A tryptophan lies among the valines and leucine of a helical patch on the target, a ketosteroid isomerase-like protein from Streptosporangiales. Glutamates, aspartates and arginines border the patch, and the binder facing it is a minibinder of 63 residues. Every structure and binding effect described here is computed, and none has been measured.

The target sequence is: MHPVITAFYRALQEADVEALVRLLHPEFEGRVAPGMPYGVGGVHRGPEDMLVNVWGVIARHYRTAPYAESCVAGPDGTFVVTGRYRGTAVATGRPYEAEFAHVLRLRDDRIVALHQYTDTAKWHEALAA

The starting binder is: MTDRELAIVILAFALAGGYDVFDVDAISKKMSPKFREKVEEVLKEFEEEGIDIEEYLENYLNN

Folding the sequences together gives this model.
Amino acid sequence: MHPVITAFYRALQEADVEALVRLLHPEFEGRVAPGMPYGVGGVHRGPEDMLVNVWGVIARHYRTAPYAESCVAGPDGTFVVTGRYRGTAVATGRPYEAEFAHVLRLRDDRIVALHQYTDTAKWHEALAA
Amino acid sequence: MTDRELAIVILAFALAGGYDVFDVDAISKKMSPKFREKVEEVLKEFEEEGIDIEEYLENYLNN
């Protein structure tokens, strides 16, 4: 797996925000699964938008991290990573897993695009008492 | 992004995540020592200027 992609998942697993910012290209665009709870779904432009409005909000409601299981290299710096999120919902303490596919594009040894597909039903089910 | 701008983004991330923005140890577990000092400088700057940092960061998140 490409070193930048390995570092990205490690930084998410460790909540290493400084490393995350350094791994994202200034022109970063994140497309988050639209069915995600807490309004984090949709298009986020720039590293700060993704950090604050997606990863920050998720960190408030979940103790979770993505774990990569496979990576397929495509053309033009494109990679498809599949795996699963594992963690708990903070409000319920309920454990969950949600599969994901991340379509990543690299430019200048930084991540310039991420499109997340995930099993949003699992994210919502974890919130139910 | 300057170190000051990054420090502000990290504080906004902490507020969004429900952390106490004044608990620098909890926020900084994965920071370099130099960057941790920058976060502390930003907090002190806001205090000295009489700026409510939580209100500032909430406006940052909403705009």

The binder's first helix makes most of the starting contacts, lying across target V17, V21, E48, L51, V52, W55 and G56. Each variant is built on and compared with the baseline, meaning the best design so far. All mutations are in the binder.

Binder V9, in the first helix, rests against target E48. Which direction does predicted binding move with V9M?

Downward. The variant has no reliable bound pose, so its contacts cannot be read. Methionine is longer and more flexible than valine, and may fit poorly where the helix lies close to the target.

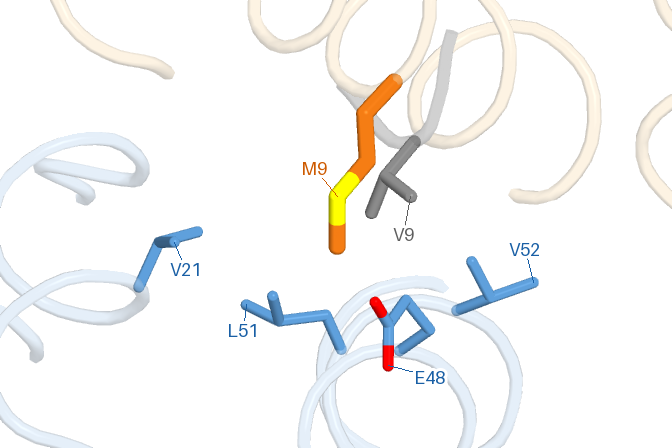
V9M near target V21, E48, L51 and V52, with the old side chain in gray, the new one in orange and target residues in blue. Each close-up shows one of several predicted models, with close polar atoms joined by dashes; the description keeps to bonds found in a majority of the models.

Binder A12, a turn further along, touches target V52. Is my colleague justified in thinking that A12V binds more poorly than the baseline?

Yes, according to the prediction. No dependable placement emerges. Valine is bulkier than alanine and less comfortable in a helix, and either property could disturb a close fit.

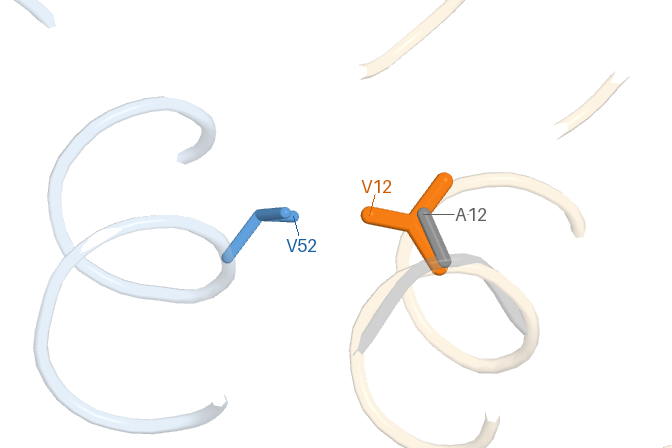
A12V laid onto the earlier design's pose, beside target V52.

Binder G17 ends the first helix, its backbone hydrogen-bonded to that of target G56. Would G17D be expected to raise or lower binding?

Lower it, most likely. Where this variant sits is uncertain. Glycine lets two backbones approach closely, and adding a side chain probably obstructs that approach.

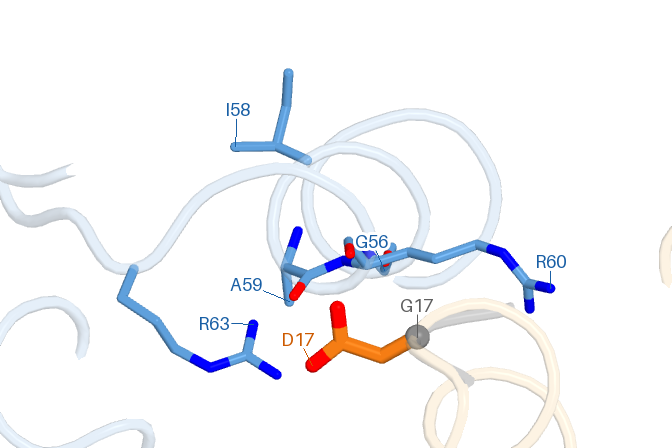
G17D laid onto the earlier design's pose, with target G56, I58, A59, R60 and R63.

Binder G18, in the following loop, only grazes target R60. What is the predicted consequence of G18L for target engagement?

Probably weaker engagement. The model does not settle on a trustworthy complex. The loop may need a backbone shape that glycine adopts easily, or it may lack room for leucine.

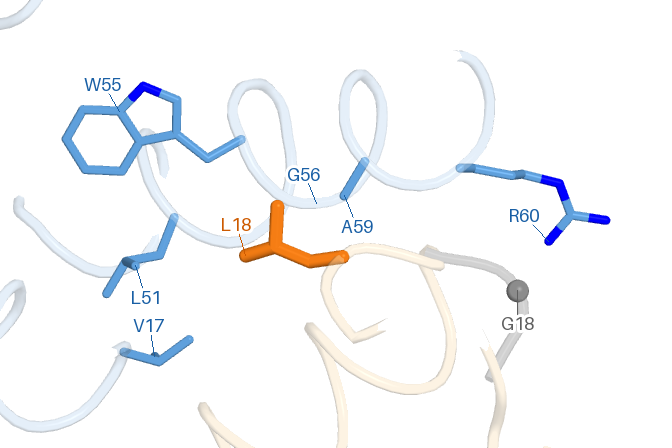
G18L laid onto the earlier design's pose, with target V17, L51, W55, G56, A59 and R60.

Binder L15, late in the first helix, makes marginal contact with target R60. Which way does modelled binding move with L15D?

Upward, and L15D joins the baseline. Binder D15 and A16 both gain hydrogen bonds from their backbones to target R60. An acidic residue plausibly suits the neighbourhood of an arginine better than leucine does, although no salt bridge appears.

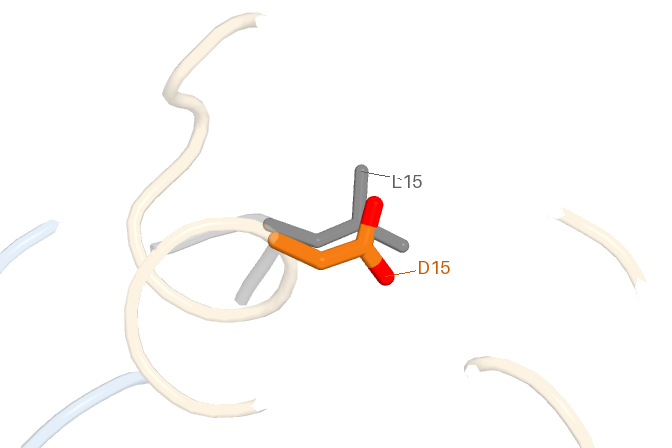
L15D, with no target residue close enough to be drawn.

Binder F35, in the third helix, leans on target E18. Is it true, as my colleague suspects, that F35M weakens binding?

No, predicted binding is far stronger, and F35M is carried forward. M35 still meets target E18, while binder L61 gains a contact with target D49. A flexible methionine may fit along the glutamate better than a rigid ring, but the contacts alone do not explain so large a gain.

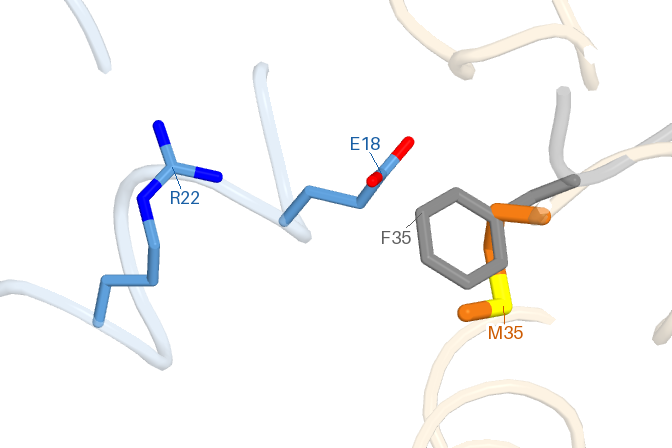
F35M beside target E18 and R22.

Binder Y60, in the C-terminal loop, lies against target V52. Relative to the baseline, should Y60F raise or lower predicted binding?

Lower it, most likely. F60 keeps no consistent hold on the target. Binder V9 also loses target L51, and binder L61 loses target D49. Since only a hydroxyl is removed, that polar group may help position the loop.

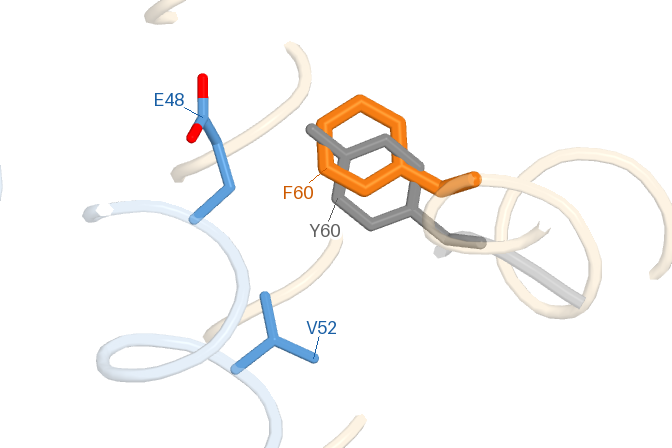
Y60F beside target E48 and V52.

Binder G17 now lightly brushes target G56, A59 and R60. What would you predict for target engagement with G17E?

Probably weaker engagement. The binder shifts, leaving its E17 just within reach of target A15 and R63. Binder A16 gains contacts with target A59 and R60 and a backbone hydrogen bond to R63. However, binder M1 leaves target V21, and binder V9 leaves target E48 and L51. Making room for a side chain at one end of the helix seems to unseat the other.

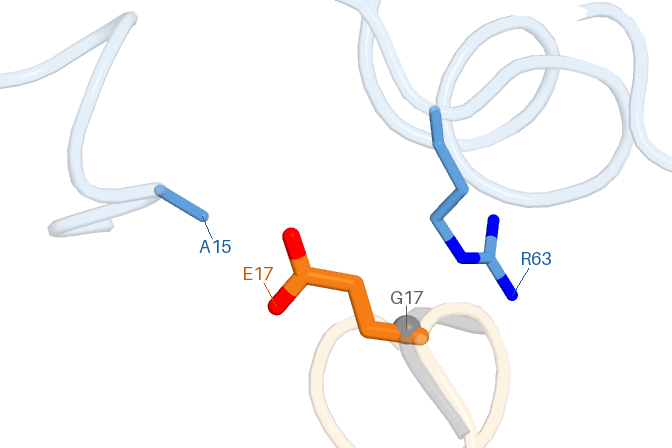
G17E with target A15 and R63, the old binder laid onto the new pose.

Binder G18 still makes only glancing contact with target R60 from its loop. In which direction does computed binding go with G18W?

Steeply downward. No bound arrangement can be trusted. As with leucine, the likely cause is crowding or the loss of glycine's backbone freedom. A residue can matter even when it hardly touches the target.

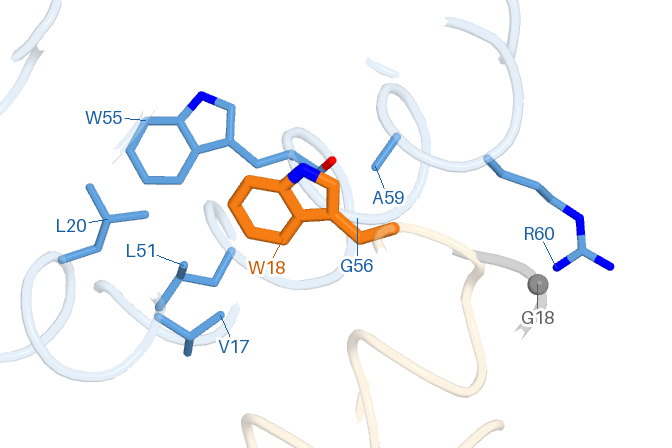
G18W laid onto the earlier design's pose, with target V17, L20, L51, W55, G56, A59 and R60.

Binder L61, in the C-terminal loop, nestles against target E48, D49 and V52. My colleague expects L61Y to bind less well than the baseline; do you agree?

Yes, the prediction supports your colleague. Y61 gives up those contacts and merely skims target N53. The aromatic ring is probably too large for the place leucine occupies.

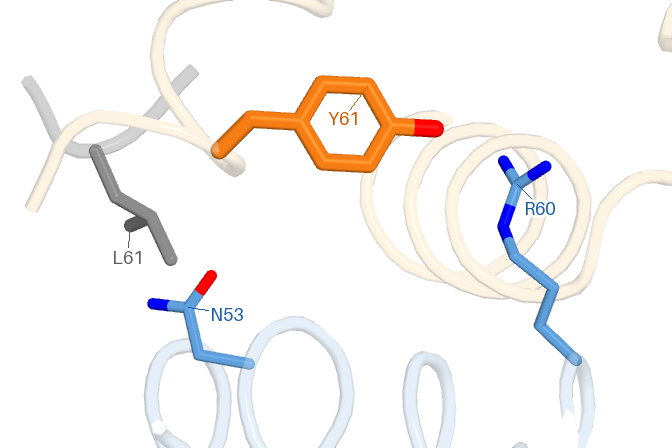
L61Y with target N53 and R60, the old binder laid onto the new pose.

Binder F13 reaches from the first helix to target V17, L51, W55 and G56. Would F13L be expected to strengthen or weaken binding?

Weaken it, and by a wide margin. The variant finds no convincing pose. Leucine is also hydrophobic, so the loss suggests that this hollow beside the tryptophan needs the reach and flat face of a ring.

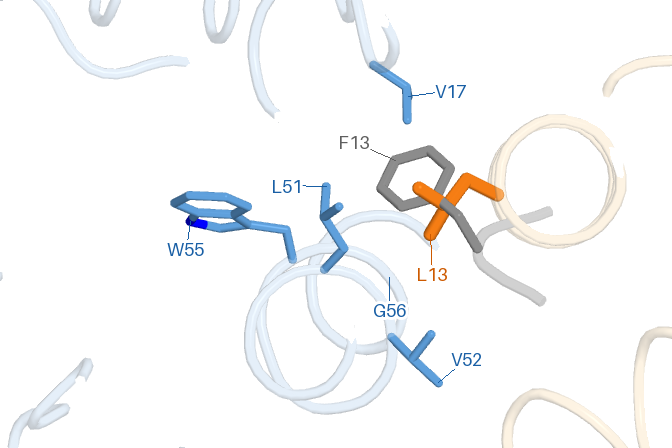
F13L among target V17, L51, V52, W55 and G56.

Binder K30, in the second helix, lies against target E14 and D16. What does K30F do to predicted engagement?

It probably strengthens it, and K30F enters the baseline. F30 contacts target A15 and V17, and its backbone forms hydrogen bonds with the backbone of target V17 and E18. Binder D3 gains a salt bridge with target R22 and binder I10 reaches target E18, though binder A12 loosens from target V52. Lysine looks a natural partner for acidic residues, but covering the nonpolar ones beside them apparently seats the binder better.

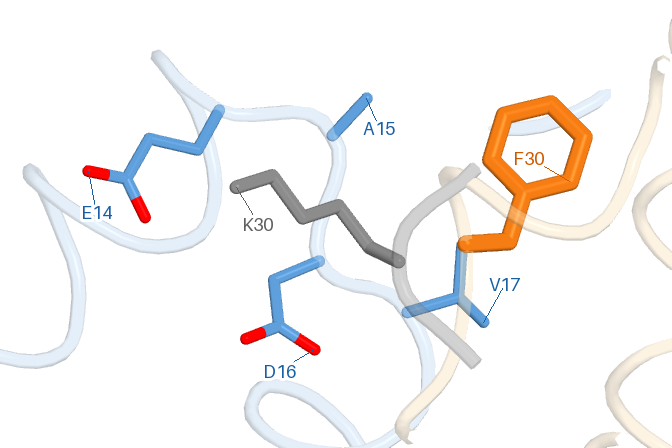
K30F beside target E14, A15, D16 and V17.

Binder L6, early in the first helix, presses on target V21. Where does predicted binding move with L6W?

Downward. W6 touches target V21 and R22, and binder A12 regains target V52. But the salt bridge from binder D3 to target R22 disappears, binder M1 loses target V21, and binder F13 loses target L51. The large ring may make its contacts at its neighbours' expense.

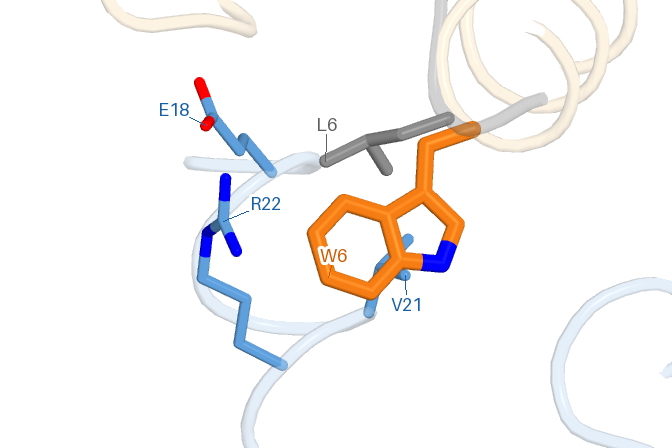
L6W beside target E18, V21 and R22.

Binder A12 has only a faint contact with target V52 in this baseline. Does A12Y bind more poorly, as my colleague thinks?

Yes, far more poorly in the prediction. Y12 does settle against target V52, but binder A16 loses that same residue and binder I10 loses target E18. Together with A12V, this suggests that extra bulk here props the first helix away from the surface.

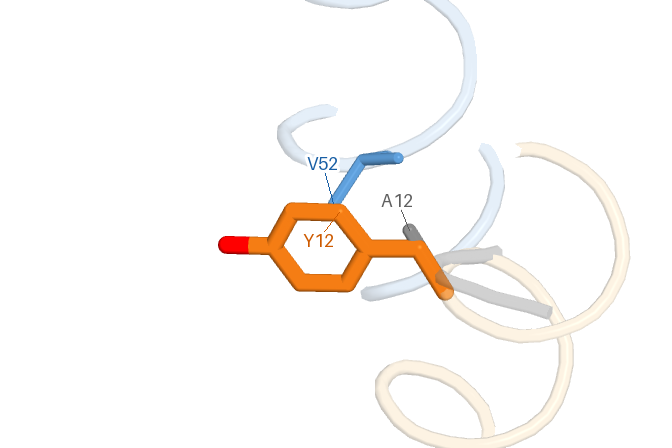
A12Y beside target V52.

Binder G17 remains in light contact with target G56, A59 and R60. Is G17I expected to raise or lower binding?

Lower it, most likely by a lot. I17 sits against target G56, while binder F13 loses target W55 and binder A16 loses target V52 and G56. A nonpolar replacement thus fails as the acidic ones do, which points to limited space or backbone geometry more than to charge.

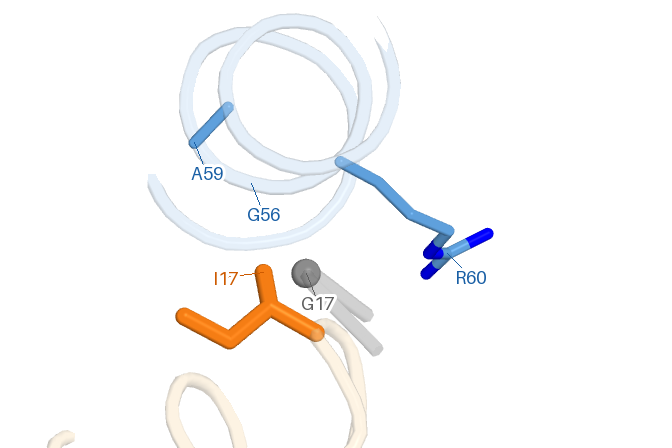
G17I beside target G56, A59 and R60.

Binder L6 touches target V21 from the first helix, and binder L61 now touches target E48 and V52 from its loop. What is the predicted consequence of L6A/L61P for engagement?

Probably stronger engagement, and both mutations are kept. A6 scarcely reaches target V21, while P61 retains target E48 and V52. Binder V9 gains target V21 and binder A12 regains target V52, although binder F13 loses target L51. Alanine may let the helix settle closer, and proline may stiffen the loop. Neither is tested alone, so neither can take the credit.

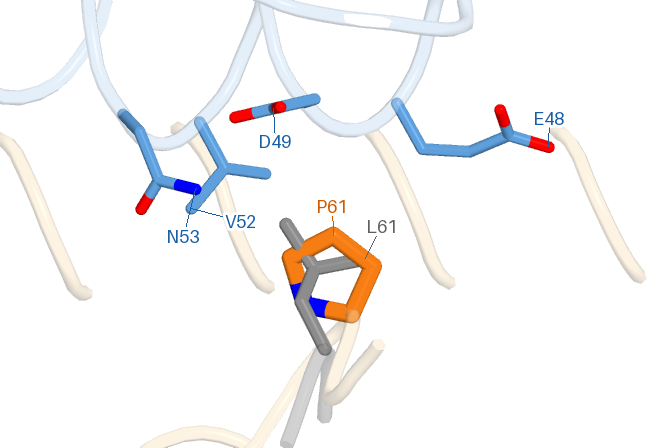
L61P beside target E48, D49, V52 and N53.

Which design comes out best overall?

It is L6A/L15D/K30F/F35M/L61P, which is predicted to bind far better than the start and has a confidently modelled interface.

Its sequence is: MTDREAAIVILAFADAGGYDVFDVDAISKFMSPKMREKVEEVLKEFEEEGIDIEEYLENYPNN

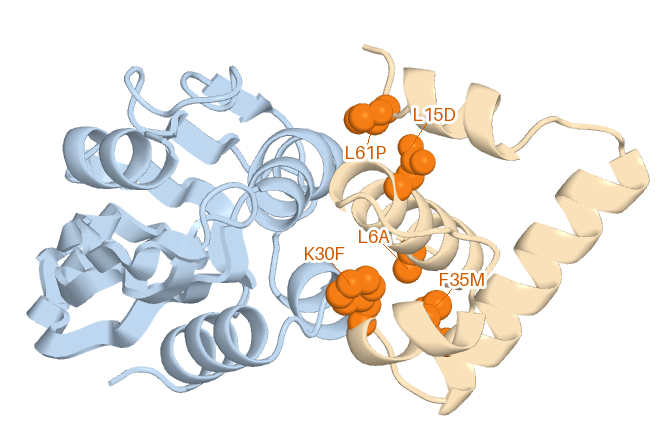
The whole final complex, with the target in pale blue, the binder in pale orange and the side chains that differ from the start as orange spheres.

What does this target want from a binder?

The predictions favor a helix lying close against the nonpolar patch, with an aromatic ring at binder F13 meeting target V17, W55 and G56. Medium-sized aliphatic residues support it: binder V9 on target V21, E48 and L51, and binder I10 on target V17 and E18. Where the helix passes target V52 and G56, small residues are preferred, with alanine at binder positions 12 and 16 and glycine at 17 and 18.

Around that core, the predictions favor phenylalanine at binder position 30, beside target A15 and V17, and a flexible methionine at 35, against target E18, which also forms hydrogen bonds with binder S32. The target's arginines provide polar anchors: R22 makes a salt bridge with binder D3, and R60 bonds to the backbone of binder D15 and A16. Binder Y60, with its hydroxyl intact, and P61 cover target E48 and V52, though the proline is supported only in combination with alanine at binder position 6.

The changes to avoid, on these predictions, are larger side chains at binder positions 6, 9, 12 and 61, replacement of the glycines at 17 and 18, and loss of the F13 ring or the Y60 hydroxyl. On this surface, a contact gained through bulk often costs others elsewhere along the helix.